Minibinder design against a DUF488 domain-containing protein

A loop tryptophan, set among arginines and lysines, marks the site on this DUF488 domain-containing protein where a helical, 91-residue minibinder is modelled. All structures and outcomes here are computed predictions, and none has been checked in the laboratory.

Target sequence: MNIKLKRTYDAPEANDGYRVLVDRLWPRGIKKENLHADEWAKTIAPTTECRKTFNHDPERFDSFVSTYTAELNSNPDAETFVEQLKKLDLTTVTLLFSDKDTKYNNAVVLKKWLESKLK

Starting binder: MTAKEQAKKIARKMLKEEDFSGFSAEEIIEIVQLAFGIDDEDEGADVLMNLLAGAAAIDDEDYREEYKEEYPEEYEKALKRGIKLYKKLLQ

Each mutant is built from and compared with the reference, the best design up to that point.

Mutant 1. With glutamine in place of both Glu26 and Tyr71, the binder is predicted to bind far more weakly. In the reference, Glu26 in helix 2 hydrogen-bonds to target His36, and the loop residue Tyr71 lies against target Leu25 and Arg28. The mutant has no reliable pose, and the loss of either the charge or the ring could be responsible.

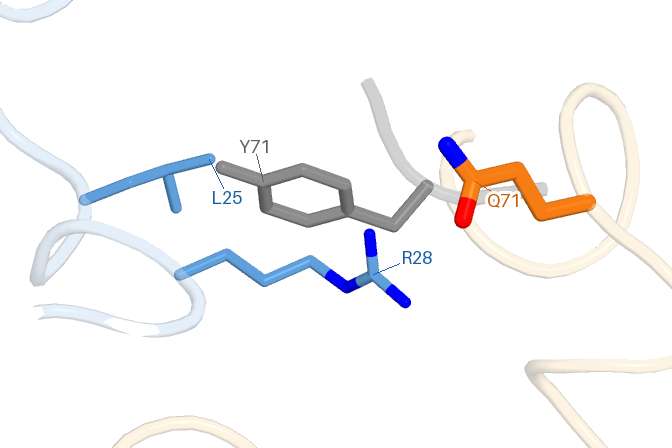
Glutamine in place of Tyr71 near target Leu25 and Arg28, with the old side chain gray, the new one orange and target residues blue. Here and below, any dashes link polar atoms that lie close in one sampled model; a bond that most other predictions lack is treated as absent in the text.

Mutant 2. Glutamine in place of Asp62 is expected to reduce affinity sharply. From helix 4, Asp62 touches target Thr48 and hydrogen-bonds to it, partly through backbone. A longer, neutral side chain probably suits this close polar contact poorly, though the model gives no dependable placement to inspect.

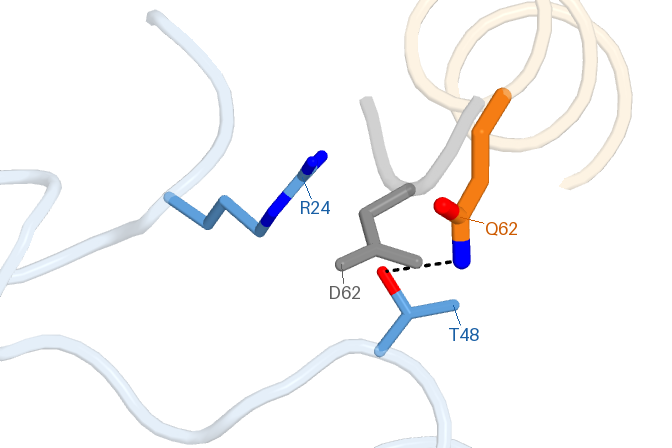
Glutamine in place of Asp62, with target Arg24 and Thr48.

Mutant 3. Glycine goes in place of Tyr71, and predicted binding is greatly reduced. No side chain remains to cover target Leu25 and Arg28, and the docking becomes uncertain. Lost contact and a more flexible loop may both contribute.

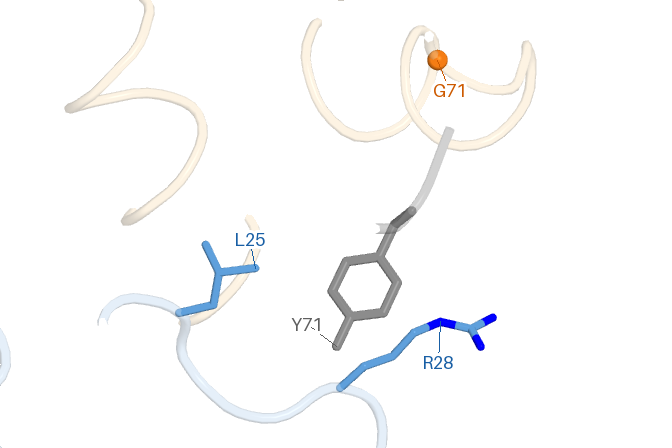
Glycine in place of Tyr71, with target Leu25 and Arg28.

Mutant 4. Glutamate in place of Tyr71, with tyrosine in place of Glu74, leaves predicted binding about the same. The binder adopts a different pose, in which Glu71 still touches target Leu25 and forms salt bridges with Arg28 and Arg51. In helix 5, Tyr74 keeps contact with target Arg28 but lacks the salt bridge Glu74 made. The ring and the acid seem to compensate by trading places. The reference stands.

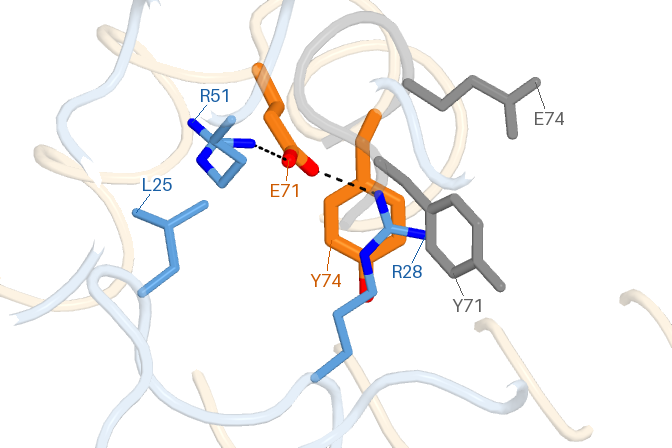
Glutamate in place of Tyr71 and tyrosine in place of Glu74, with target Leu25, Arg28 and Arg51.

Mutant 5. Tyrosine in place of Leu48, with glutamate in place of Tyr71, is predicted to weaken binding severely. Leu48 in helix 3 rests on target Trp26, where a bulky ring may not fit. However, Glu71 now lacks the accompanying Tyr74 of mutant 4, and without a trustworthy pose neither edit can be singled out.

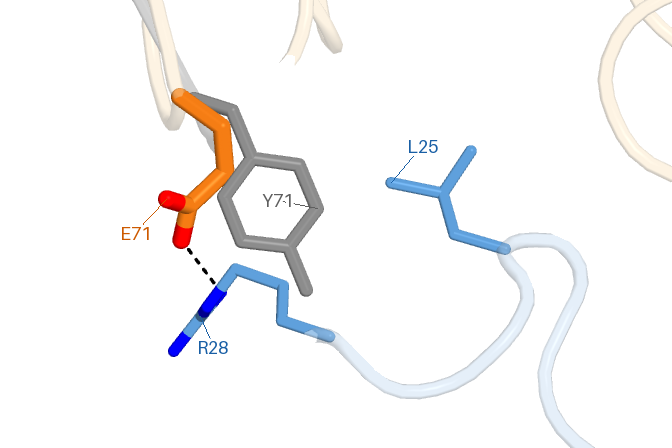
Glutamate in place of Tyr71, with target Leu25 and Arg28.

Mutant 6. Predicted binding is improved by glycine in place of Glu18 and aspartate in place of Glu26. The loop position 18 gives up its salt bridge and now only grazes target Lys42. Asp26 retains the hydrogen bond to target His36 and, along with binder Ile29, gains contact with target Lys32, while binder Asp62 loses its packing against Thr48. The shorter acid may seat helix 2 better, but the edits are not tested separately. Both enter the reference.

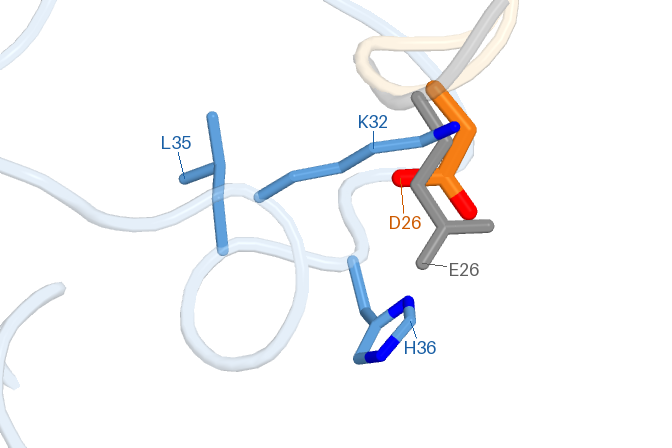
Aspartate in place of Glu26, with target Lys32, Leu35 and His36.

Mutant 7. A steep drop in affinity is expected from lysine in place of Glu66 and arginine in place of Glu69. These helix 4 acids pair with target bases, Glu66 with Arg24 and Arg51, and Glu69 with Arg51 and Lys52. Reversing both charges presumably turns attraction into repulsion, and no convincing complex emerges.

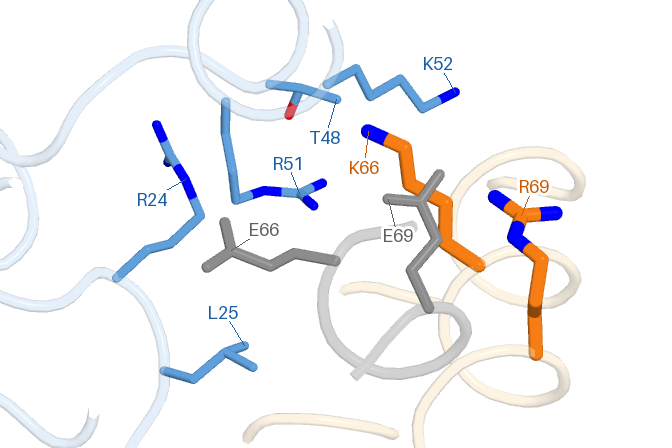
Lysine in place of Glu66 and arginine in place of Glu69, with target Arg24, Arg51 and Lys52.

Mutant 8. The binder with aspartate in place of Ile29 and tryptophan in place of Asp60 is predicted to bind much more weakly. Ile29 in helix 2 lies against target Trp26 and Lys32, and the loop residue Asp60 pairs with target Lys42. One edit puts charge at a hydrophobic contact and the other removes a salt bridge, so either could explain the uncertain docking.

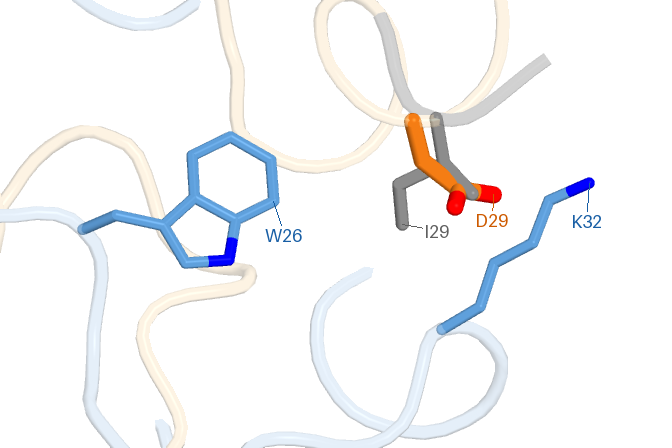
Aspartate in place of Ile29, with target Trp26 and Lys32.

Mutant 9. Leucine in place of Phe20, together with lysine in place of Leu48, greatly reduces predicted binding. The loop residue Phe20 covers target Trp40 and Lys42, and leucine offers less surface. Lys48 would bring a charge beside target Trp26 on an already basic face. The model cannot place this mutant reliably, and the two effects remain entangled.

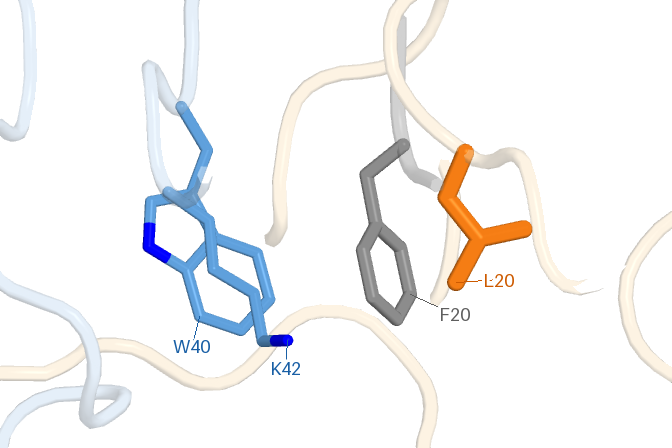
Leucine in place of Phe20, with target Trp40 and Lys42.

Mutant 10. Arginine in place of Glu66 is expected to reduce affinity drastically. This isolates a position from mutant 7, and again the pose is unresolved. Besides touching target Leu25, Glu66 bridges Arg24 and Arg51, a role that seems to require negative charge.

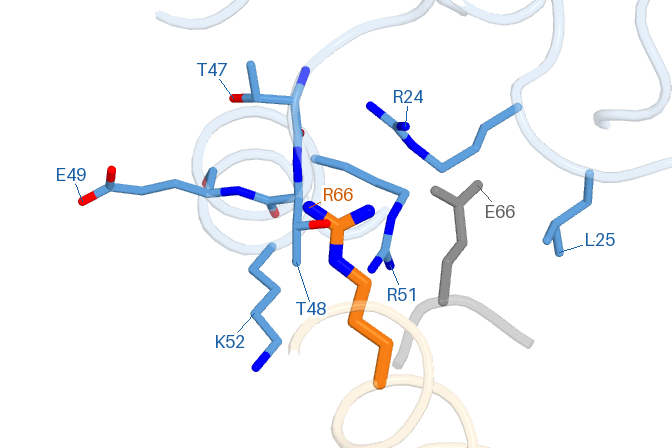
Arginine in place of Glu66, with target Arg24, Leu25, Thr48 and Arg51.

Mutant 11. With valine in place of Tyr67, predicted binding is much reduced. Tyr67 in helix 4 only brushes target Leu25, so its contacts do not explain why the model no longer settles on a pose. The ring may support the binder's own fold, and valine is also a poor helix former.

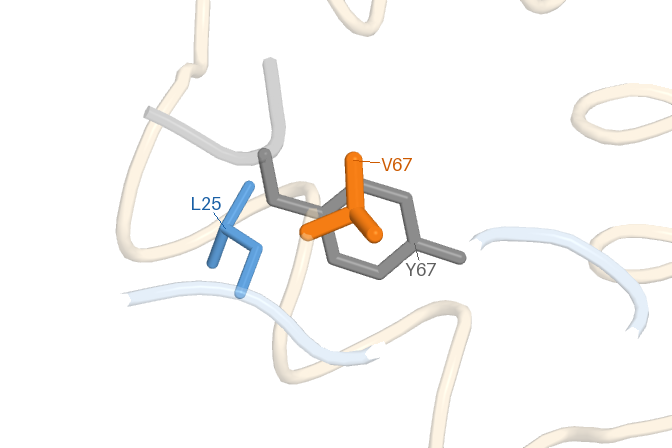
Valine in place of Tyr67, with target Leu25.

Mutant 12. Glutamate in place of Asp62 is predicted to make the binder hold far more weakly. The charge is preserved, yet the docking is as doubtful as with glutamine. Both replacements are longer than aspartate, suggesting that the hydrogen bond to target Thr48, or the local helix geometry, needs a short side chain.

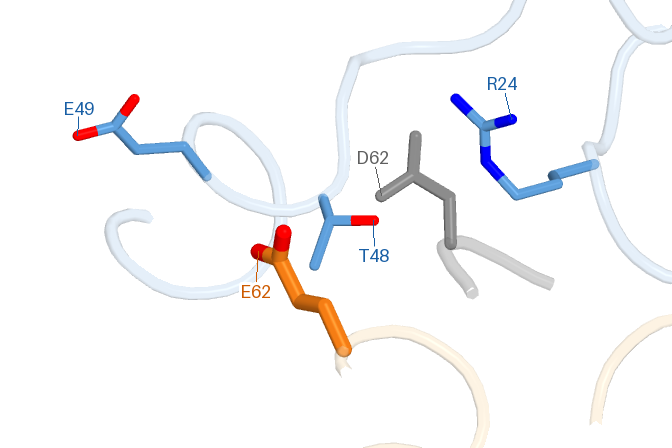
Glutamate in place of Asp62, with target Arg24, Thr48 and Glu49.

Mutant 13. Phenylalanine in place of Leu48 and arginine in place of Glu74 bring a large fall in expected affinity. The ring may crowd target Trp26, while Arg74 would face target Arg28 with like charge where a salt bridge had been. No credible pose remains. Every Leu48 replacement so far has a companion edit, so a preference for leucine is only an inference.

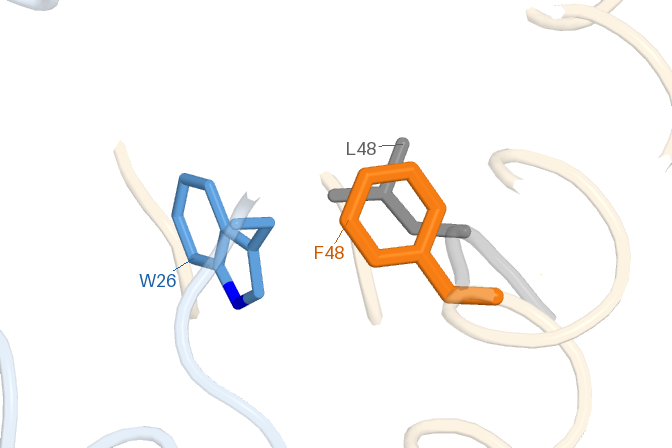
Phenylalanine in place of Leu48, with target Trp26.

Mutant 14. Valine in place of Leu52, with serine in place of Glu66, is predicted to bind far more weakly. Leu52 in helix 3 spans target Trp26 and Trp40, which valine may be too short to do. Serine cannot form salt bridges with target Arg24 and Arg51. Either change might account for the lack of a well-defined complex.

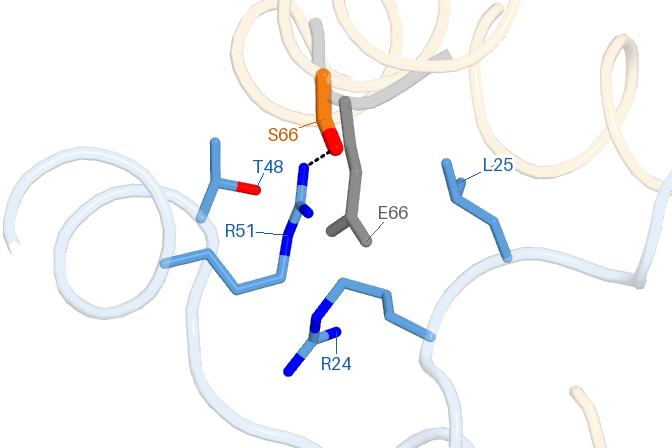
Serine in place of Glu66, with target Arg24, Leu25, Thr48 and Arg51.

Mutant 15. Aspartate in place of Glu41 and glutamine in place of Met49 are expected to enhance affinity greatly. Both sit in helix 3, and Asp41 preserves the contact and salt bridge with target Lys32. Met49 lay against target Trp26 and Arg28, whereas Gln49 keeps the Arg28 contact and hydrogen-bonds to the backbone of Pro27 and Gly29. An amide suits exposed loop backbone, making these bonds a plausible cause, although Asp41 may contribute. Both edits join the reference.

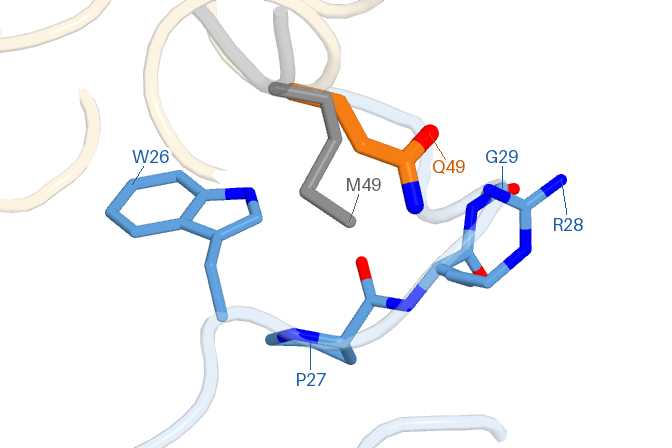
Glutamine in place of Met49, with target Trp26, Pro27, Arg28 and Gly29.

Mutant 16. Predicted binding is reduced with tyrosine in place of Asp26 and leucine in place of Asp41. Both still touch target Lys32, and Tyr26 reaches Glu33, but the His36 hydrogen bond and position 41's salt bridge disappear. Binder Asp42 now pairs with Lys32, and Tyr71 bonds to the target's Arg28 backbone, while binder Ile29, Glu65 and Glu69 lose packing contacts. This patch appears to prefer acids to bulk, and the reference stays.

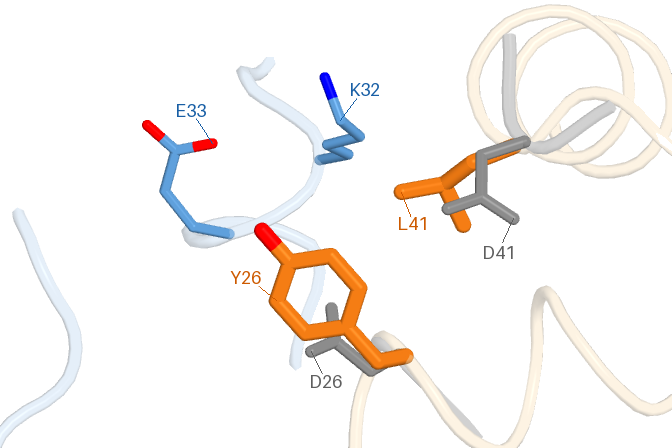
Tyrosine in place of Asp26 and leucine in place of Asp41, with target Lys32 and Glu33.

Mutant 17. With leucine in place of Ala53, the binder is predicted to bind more tightly. Neither residue in this helix 3 position touches the target consistently, and binder Glu65 loses its contact with target Thr48. The contacts do not explain the gain, which may reflect better packing inside the binder. Leu53 enters the reference.

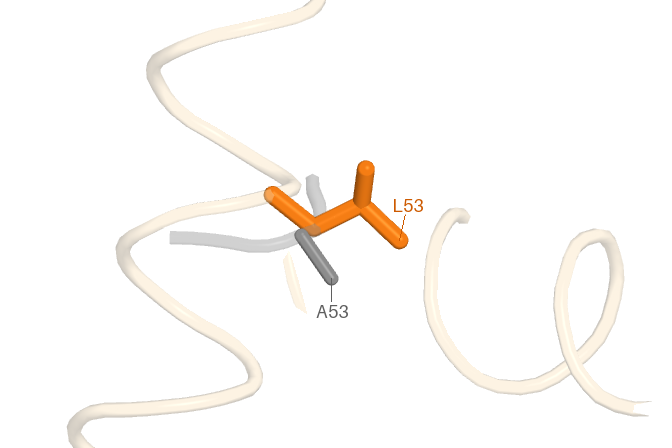
Leucine in place of Ala53, with no target residue close enough to draw.

Mutant 17 is the best design overall, carrying Gly18, Asp26, Asp41, Gln49 and Leu53. Its interface is modelled with confidence, and it is predicted to bind far more tightly than the starting binder.

Final binder: MTAKEQAKKIARKMLKEGDFSGFSADEIIEIVQLAFGIDDDDEGADVLQNLLLGAAAIDDEDYREEYKEEYPEEYEKALKRGIKLYKKLLQ

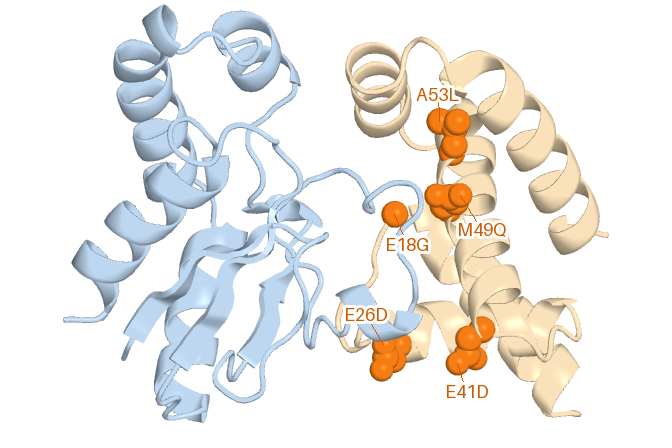
The final complex, with the target pale blue, the binder pale orange and side chains that differ from the start as orange spheres.

The predictions favor a hydrophobic core bordered by acids. Binder Phe20, Ile29, Leu48, Leu52 and Tyr63 cover target Trp26 and Trp40, and the backbone of binder Ala25 hydrogen-bonds to that of target Ala37. Charged or resized core residues look risky, though the evidence comes from paired edits.

Around this core, the model favors Glu66 between target Arg24 and Arg51, the short Asp62 at Thr48, and Asp26 and Asp41 near His36 and Lys32. Binder Asp60, Glu65, Glu69 and Glu70 supply further salt bridges. An amide at binder position 49 suits the target's loop backbone, and the Gly29 bond persists in the final model.

The predictions also favor leucine at binder position 53, keeping Tyr67, which finally hydrogen-bonds to target Arg28, and keeping Tyr71 unless a neighboring edit compensates. They argue against positive charges facing the target's arginines, lengthening Asp62, and replacing the acids near Lys32 with hydrophobic residues.